# Antibody loops against an archaeal Lrp/AsnC regulator

A histidine stands on a helix of the target, an Lrp/AsnC family transcriptional regulator from Archaea, offering a ring that can both pack and hydrogen-bond. The site extends from this helix across neighbouring loops and strands.

Target sequence: MAAIDEHDSVATAIVLISTKPGFEKSISETLSEMSEVVESMVLFGEYDAYCKIVMPDFTSLSSFILHKIRTIDGVISTTTLTAAASHQ

The binder is an antibody Fv with a heavy chain (HC) and a light chain (LC), each numbered sequentially rather than by an antibody scheme.

Starting design: VH: QVQLVQSGAEVKKPGASVKVSCKGSGYDFTFSIIHWVRQAPGQRLEWIGEILVKFRKAKYNQKFKGRVTLTVDISASTAYMELSSLRSEDTAVYYCARVRFGPSPNAPMDIWGQGTLVTVSS VL: DVVMTQSPLSLPVTPGEPASISCRSSQSVTDSLGLTYLNWYLQKPGQSPQLLIYGASNRDSGVPDRFSGSGSGTDFTLKISRVEAEDVGVYYCMQNYHKPYTFGQGTKVEIK

Co-folded model of the target and the binder:
Amino acid sequence: MAAIDEHDSVATAIVLISTKPGFEKSISETLSEMSEVVESMVLFGEYDAYCKIVMPDFTSLSSFILHKIRTIDGVISTTTLTAAASHQ
Amino acid sequence: QVQLVQSGAEVKKPGASVKVSCKGSGYDFTFSIIHWVRQAPGQRLEWIGEILVKFRKAKYNQKFKGRVTLTVDISASTAYMELSSLRSEDTAVYYCARVRFGPSPNAPMDIWGQGTLVTVSS
Amino acid sequence: DVVMTQSPLSLPVTPGEPASISCRSSQSVTDSLGLTYLNWYLQKPGQSPQLLIYGASNRDSGVPDRFSGSGSGTDFTLKISRVEAEDVGVYYCMQNYHKPYTFGQGTKVEIK
């Protein structure tokens, strides 16, 4: 990400989440209430939930995932996909 | 200098709506979350909701959901709170406050507007 | 909703003496990695709230060092080492971990 000037856009990330069985709805609801979360939903397939988040930079993104997402009861793991450029 | 400047006091009848404006200056308005908080006379502060300015994404205290709408006009660096179906218990000072996006997930409301008194009386 | 309970609700003080305000939350406002989502505000007479302390113990820029915060989990304390006349007002604790965000009842600090 060093090739992208983050001052020109807000960092946007997709976080794919694996959950303990039965926690999918509660995790999705918790995510949907978070200030930085644009959208979230329960998924079918390899991952159980998803959210789109916005952060001012990638340091803040890492801190948010660790403190706000991975600490939710029932979250097993997260996989973060970062946008190469923002769009609306 | 970073500041939030709110619109002036309002007097409304029960059942009406009120729209309070909050203009930010001295910082990048787009990179913030604007919160709305009210304080009835002699009462504690009560969180109403927030709006993620960049994506115009609002989140509400469930107590107010259905009666409150939060919006922004990014080009005017202005946030708005509209509260409908006003009751006498909605008489309060309404504050806007910002949370700047930062490196820590516990970032506080650090800058507050001066407050807007809304009086609801028959 | 997380209930924030302050004690005392009224705190008359003599200038130059210490003051201490307690805040208890009905649920933990500290995450499993130790980050705390507890803030202290002062509302001086006729003014909007101003931030004093965030994250339980971090002073906001420009806040005098006579203000200090401590605690984790559900129990928090704001201390003023030597109260000054300009410190009068209502002090609120506030949590920003659980939605909806909630404030304590306030502690009115006044000169006796």
């Amino acid at each position: 990400m060093a090739a992208i000037d983050e001052h020109d856009s807000v960092a946007t990330a997709i976080v794919l989440i694996s959950t303990k069985p039965g926690f999918e709805k509660s995790i999705s609801e918790t995510l949907s209430e978070m200030s930085e979360v644009v959208e979230s939903m329960v998924l079918f397939g390899e991952y159980d939930a998803y959210c789109k988040i916005v952060m001012p930079d990638f340091t803040s993104l890492s801190s948010f995932i660790l403190h706000k997402i991975r600490t939710i009861d029932g979250v097993i793991s997260t996989t973060t996909l970062t946008a190469a450029a923002s769009h609306q | 200098q970073v500041q939030l400047v709110q619109s002036g006091a309002e007097v409304k009848k029960p059942g009406a709506s009120v729209k309070v404006s909050c203009k930010g200056s001295g910082y990048d308005f787009t990179f913030s979350i604007i919160h709305w908080v009210r304080q009835a006379p002699g009462q504690r502060l009560e969180w109403i909701g927030e709006i993620l300015v960049k994506f115009r994404k609002a989140k509400y205290n469930q107590k107010f959901k259905g009666r409150v709408t939060l919006t922004v006009d990014i080009s005017a660096s202005t946030a708005y709170m509209e509260l409908s179906s006003l009751r006498s218990e909605d008489t309060a000072v309404y504050y806007c406050a910002r949370v700047r996006f930062g490196p820590s997930p516990n970032a506080p409301m650090d800058i507050w507007g001066q407050g807007t008194l809304v009086t609801v009386s028959s | 909703d997380v209930v924030m309970t302050q004690s005392p609700l009224s705190l008359p003080v003599t200038p130059g003496e210490p003051a201490s305000i307690s805040c208890r939350s009905s649920q933990s406002v500290t995450d499993s990695l130790g980050l705390t989502y507890l803030n202290w505000y002062l509302q001086k007479p006729g003014q909007s709230p101003q931030l004093l302390i965030y994250g339980a113990s971090n002073r906001d820029s420009g806040v005098p060092d006579r203000f200090s915060g401590s605690g984790s989990g559900t129990d928090f304390t704001l201390k003023i080492s030597r109260v000054e006349a300009e410190d009068v007002g209502v002090y609120y604790c506030m949590q920003n971990y659980h939605k909806p965000y909630t404030f304590g009842q306030g502690t009115k600090v006044e000169i006796k």

All structures and outcomes here come from computation, and none is measured by experiment. Each candidate is compared with the parent, the best design up to that point.

## The LC loops and HC CDR3

Due to LC Leu33 to Asn and LC Leu35 to Tyr, the predicted interaction is undermined. In the parent, LC Leu33 lies against target Leu66, His67 and Thr71, and LC Leu35 also rests on that histidine. The candidate has no reliable pose. A polar amide and a bulkier ring may fit this helix less well than the leucines, but their effects cannot be separated. Both leucines stay.

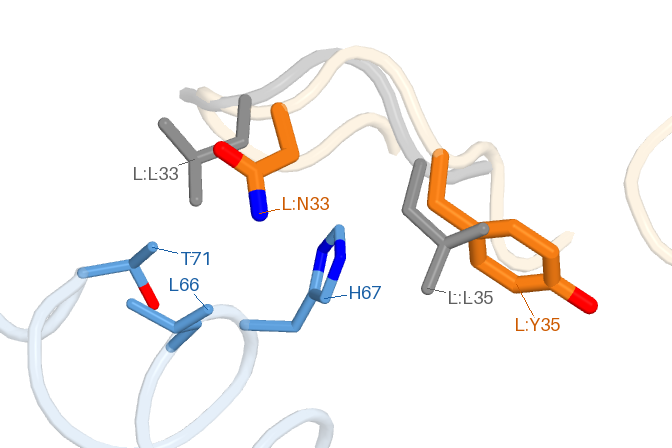
LC Leu33 to Asn and LC Leu35 to Tyr, laid onto the parent's pose, with old side chains gray, new ones orange, and target Leu66, His67 and Thr71 blue. Here and below, any dashes link polar atoms that lie close in one sampled model; some don't hold up in repeat predictions, and the text doesn't count them.

Checked in silico, HC Ala107 to Lys with LC Tyr37 to Phe looks like a major downgrade. HC Ala107 has no consistent partner in the parent, while LC Tyr37 leans on target Lys68. The candidate cannot be placed with confidence. An added positive charge near a target lysine could be responsible, as could the missing hydroxyl. Neither mutation is kept.

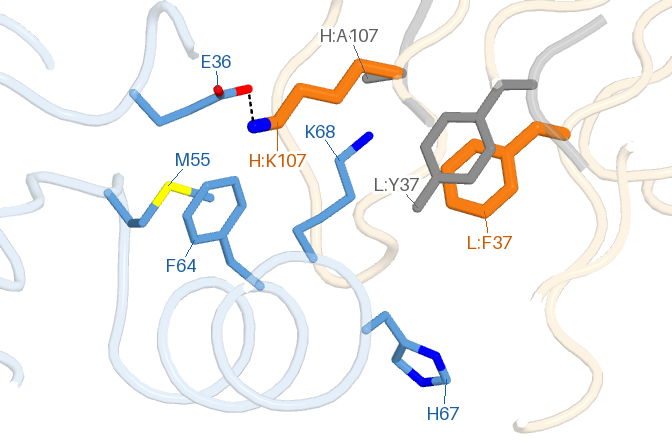
LC Tyr37 to Phe and HC Ala107 to Lys, with target Glu36, Met55, Phe64, His67 and Lys68.

After LC Lys99 to Phe, the binder is predicted to bind far more loosely. The lysine hydrogen-bonds to target Ser35 and to the backbone of target Glu33. A phenyl ring cannot donate these bonds, which may be why no dependable pose emerges. The lysine stays.

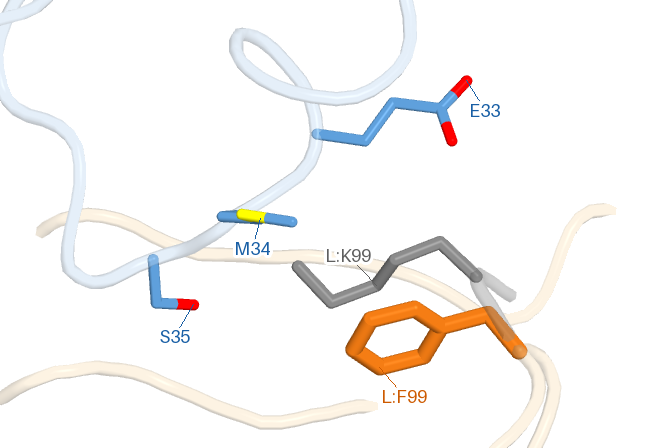
LC Lys99 to Phe beside target Glu33, Met34 and Ser35.

With LC Asp31 to Ser on the binder, computed affinity decreases relative to the parent. The aspartate hydrogen-bonds to target His67, whereas the serine candidate's placement is uncertain. Shorter and uncharged, serine is probably a poorer partner for the histidine, and it is set aside.

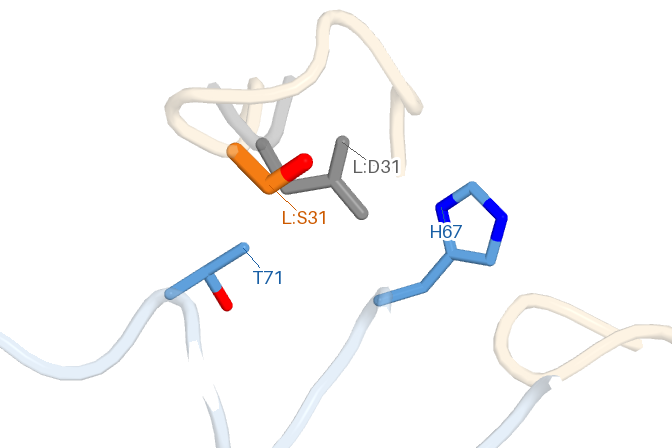
LC Asp31 to Ser with target His67 and Thr71.

Due to HC Gly102 to Tyr, the modelled interaction is weakened. The glycine backbone hydrogen-bonds to target Ser60, and the candidate gives no trustworthy contacts to compare. A large side chain may crowd this close approach or change the loop's shape. The starting design remains the parent.

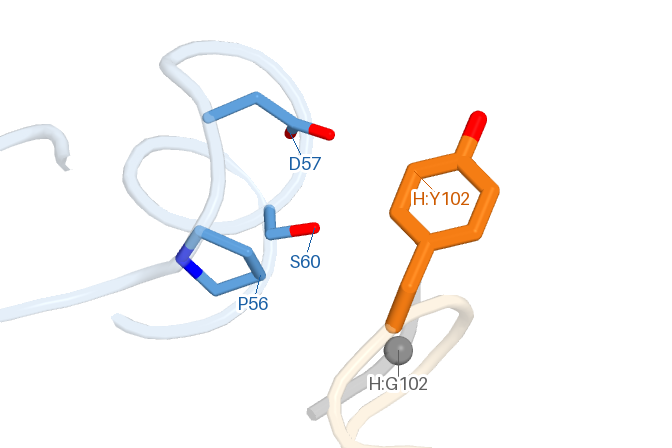
HC Gly102 to Tyr near target Pro56, Asp57 and Ser60.

## The HC loops along the target strands

Checked in silico, HC Phe55 to Leu looks like an upgrade. The phenylalanine covers target Val38 and Val54, while leucine keeps only Val54. Other contacts shift too: HC Phe31 moves from target Val10 to Pro56, and packing against target Ser35 passes from HC Ile33 and Glu50 to HC Leu52 and Lys57. The smaller hydrophobic side chain may let the loops settle better, though the contacts alone do not explain the gain. This candidate becomes the parent.

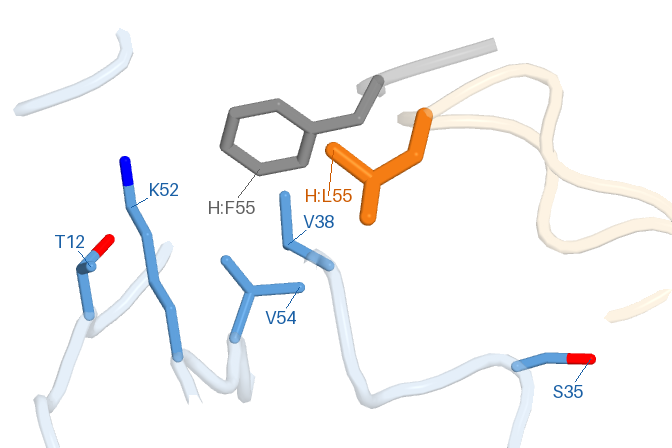
HC Phe55 to Leu with target Ser35, Val38 and Val54.

After HC Phe101 to Met, the binder is expected to bind about as before. Both side chains sit against target Met55 and Pro56, suggesting that flexible, nonpolar methionine can stand in for the ring. Elsewhere, HC Phe31 picks up target Val10 and HC Leu55 reaches target Val38, while HC Lys59 loses its packing against target Ser35. The parent keeps its phenylalanine.

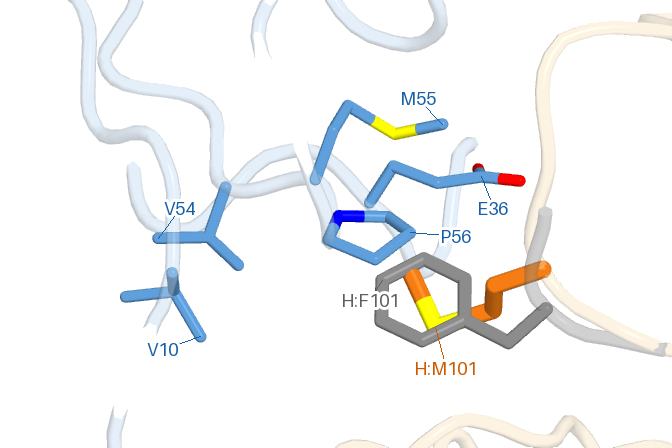
HC Phe101 to Met with target Val10, Val54, Met55 and Pro56.

With HC Lys57 to Met and HC Phe101 to Val, predicted affinity falls far below the parent's. The lysine touches target Ser35 and hydrogen-bonds to the backbone of target Val37, and the phenylalanine rests on target Met55 and Pro56. The new pose is unresolved. Methionine cannot supply that hydrogen bond and valine may be too short, so either could contribute. Both are dropped.

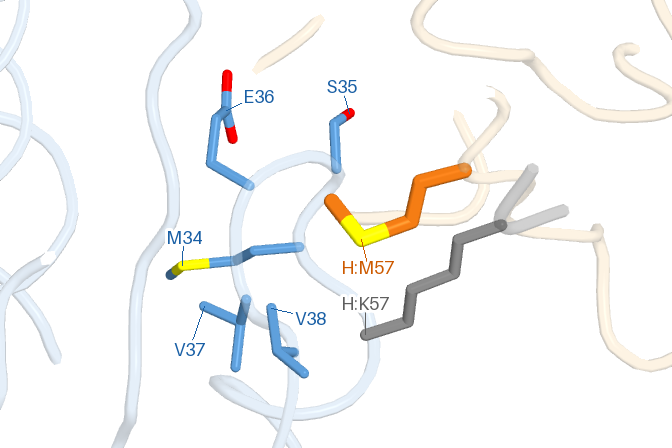
HC Lys57 to Met alongside target Met34 through Val38.

## LC CDR1 at the target helix

Due to LC Leu35 to Ile, the computed interaction is severely undermined. Leucine lies against target His67, but the isoleucine candidate finds no convincing pose. The side chains are equal in size and similarly hydrophobic, so shape is the likely cause: isoleucine branches closer to the backbone. Leucine is retained.

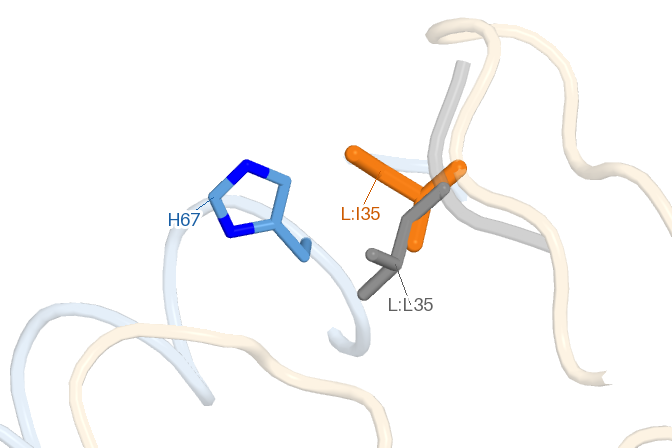
LC Leu35 to Ile next to target His67.

Checked in silico on the current parent, LC Asp31 to Ser looks like a steep downgrade. Here the aspartate touches target Thr71 as well as hydrogen-bonding to target His67, and serine again leaves the pose uncertain. A loss in both backgrounds supports the inference that the carboxylate's reach or charge matters. The aspartate stays.

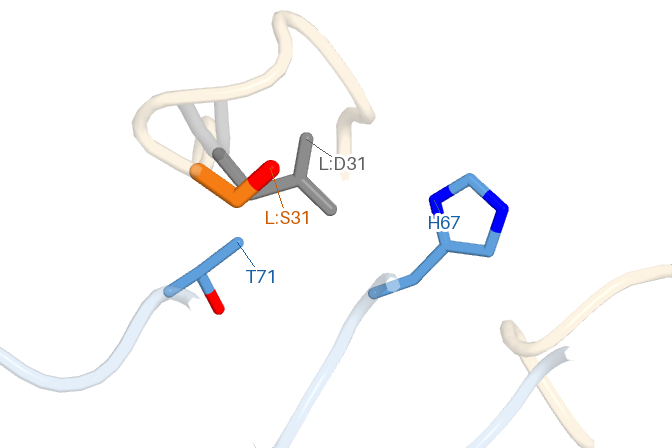
LC Asp31 to Ser, drawn with target His67 and Thr71.

## HC CDR3 at the nonpolar patch

After HC Phe101 to Trp, the binder is predicted to bind much more tightly. Tryptophan keeps the contacts with target Met55 and Pro56 and extends to target Val10 and Val54. Its broad indole appears to cover nonpolar surface that phenylalanine and methionine do not reach from this position. The mutation is carried forward along with HC Leu55.

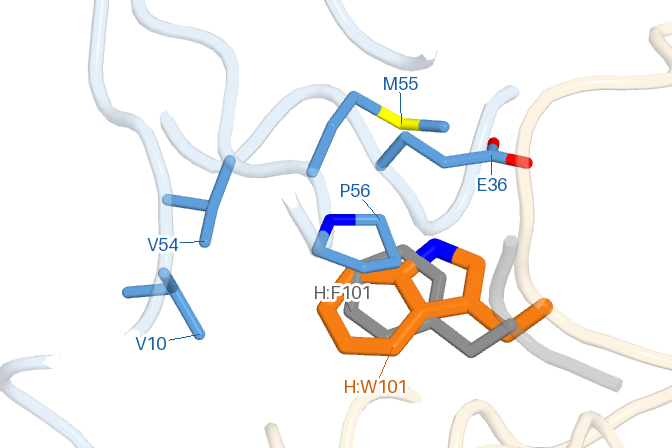
HC Phe101 to Trp among target Val10, Glu36, Val54, Met55 and Pro56.

With HC Trp101 to Tyr, modelled affinity drops sharply relative to the new parent. Tryptophan spans target Val10, Val54, Met55 and Pro56, while the tyrosine candidate cannot be reliably positioned. Being aromatic seems insufficient: the ring is smaller, and its hydroxyl may sit poorly among nonpolar groups. Tryptophan stays.

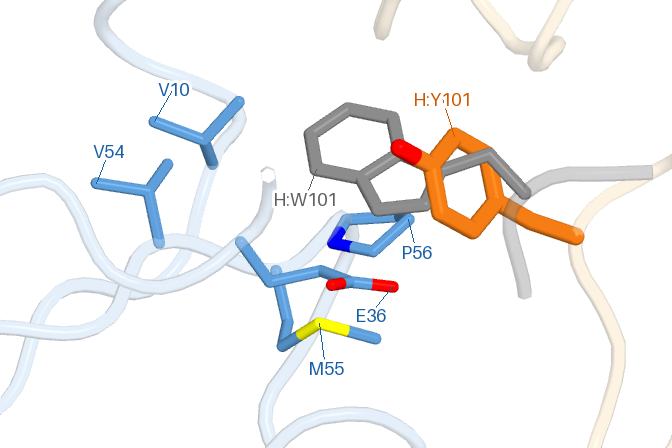
HC Trp101 to Tyr, laid onto the parent's pose, with target Val10, Val54, Met55 and Pro56.

## HC CDR1 and its neighbouring loops

Due to HC Ile33 to Phe and HC Lys57 to Arg, the predicted interaction is reinforced. Isoleucine only grazes target Glu36, whereas phenylalanine packs against it. Lysine in this parent simply rests on target Ser35, but arginine hydrogen-bonds to the backbones of target Ser35 and Val37 and lies against Val38. HC Phe31 also gains contact with target Val10. Arginine's guanidinium is well suited to bridging backbone carbonyls, although neither mutation is tested alone. Both enter the parent.

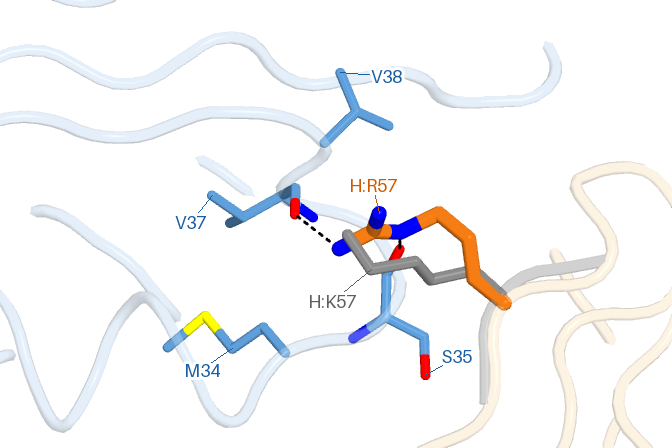
HC Lys57 to Arg with target Met34, Ser35, Val37 and Val38.

Checked in silico, HC Phe31 to Glu with HC Gly102 to Glu looks like a downgrade. The phenylalanine contacts target His7, Val10 and Pro56, while its replacement merely brushes Pro56. The glycine skims target Met55, Pro56 and Ser60, and glutamate keeps only the faint contact with Ser60. Carboxylates may be costly beside this nonpolar patch, but the share of each is unknown. The parent is unchanged.

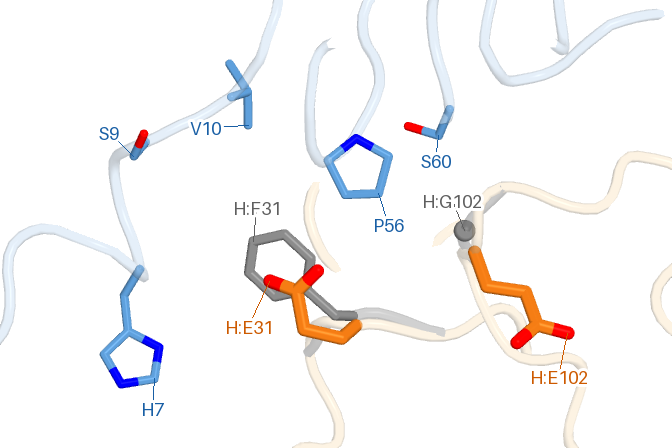
HC Phe31 to Glu and HC Gly102 to Glu, with target His7, Val10, Pro56 and Ser60.

After HC Phe31 to Leu, the binder is expected to bind much as before. Leucine gives up the ring's contacts with target His7 and Val10 and only just reaches target Pro56. That packing apparently contributes little, so its loss alone probably does not explain the glutamate result. The parent retains phenylalanine.

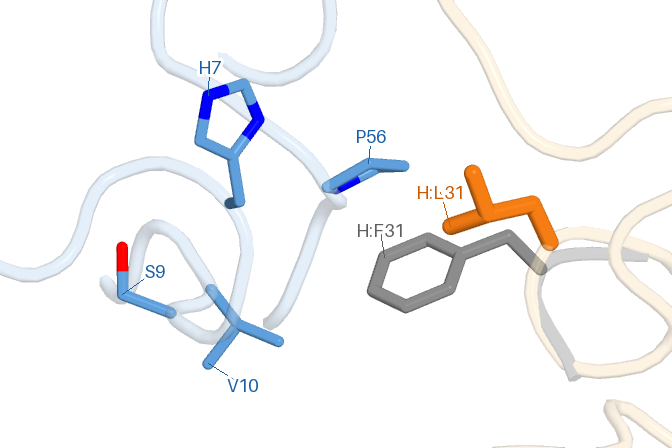
HC Phe31 to Leu near target His7, Ser9, Val10 and Pro56.

## The whole interface

The best design combines HC Ile33 to Phe, Phe55 to Leu, Lys57 to Arg and Phe101 to Trp with an unchanged LC. It is predicted to bind far better than the start, and its interface is modelled with confidence.

Final design: VH: QVQLVQSGAEVKKPGASVKVSCKGSGYDFTFSFIHWVRQAPGQRLEWIGEILVKLRRAKYNQKFKGRVTLTVDISASTAYMELSSLRSEDTAVYYCARVRWGPSPNAPMDIWGQGTLVTVSS VL: DVVMTQSPLSLPVTPGEPASISCRSSQSVTDSLGLTYLNWYLQKPGQSPQLLIYGASNRDSGVPDRFSGSGSGTDFTLKISRVEAEDVGVYYCMQNYHKPYTFGQGTKVEIK

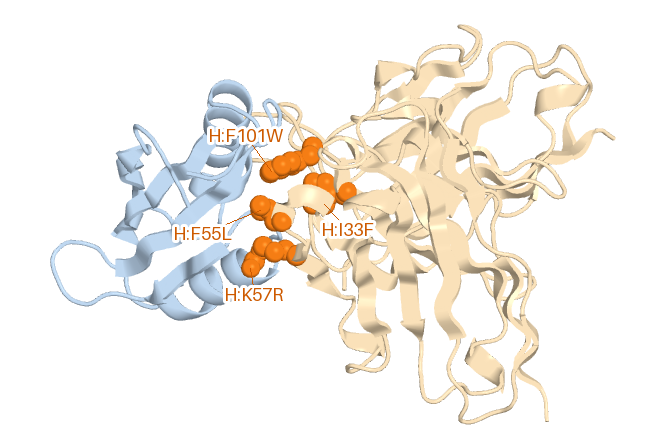
The final complex, with the target pale blue, the binder pale orange and side chains that differ from the start as orange spheres.

On the patch formed by target Val10, Val54, Met55 and Pro56, the predictions favor broad nonpolar cover from HC Trp101, with leucine preferred to phenylalanine at HC position 55. Along target Glu33 to Val38, they favor long hydrogen-bond donors that reach the backbone: LC Lys99, and HC Arg57 in combination with HC Phe33. Around target His67 and Lys68, they favor keeping the carboxylate of LC Asp31 and the packing of LC Leu33, Leu35 and Tyr37, with the clearest evidence for LC Asp31 and Leu35.

HC position 31 tolerates either phenylalanine or leucine. The predictions weigh against serine at LC 31, isoleucine at LC 35, phenylalanine at LC 99, tyrosine at HC 101 or 102, and paired glutamates at HC 31 and 102.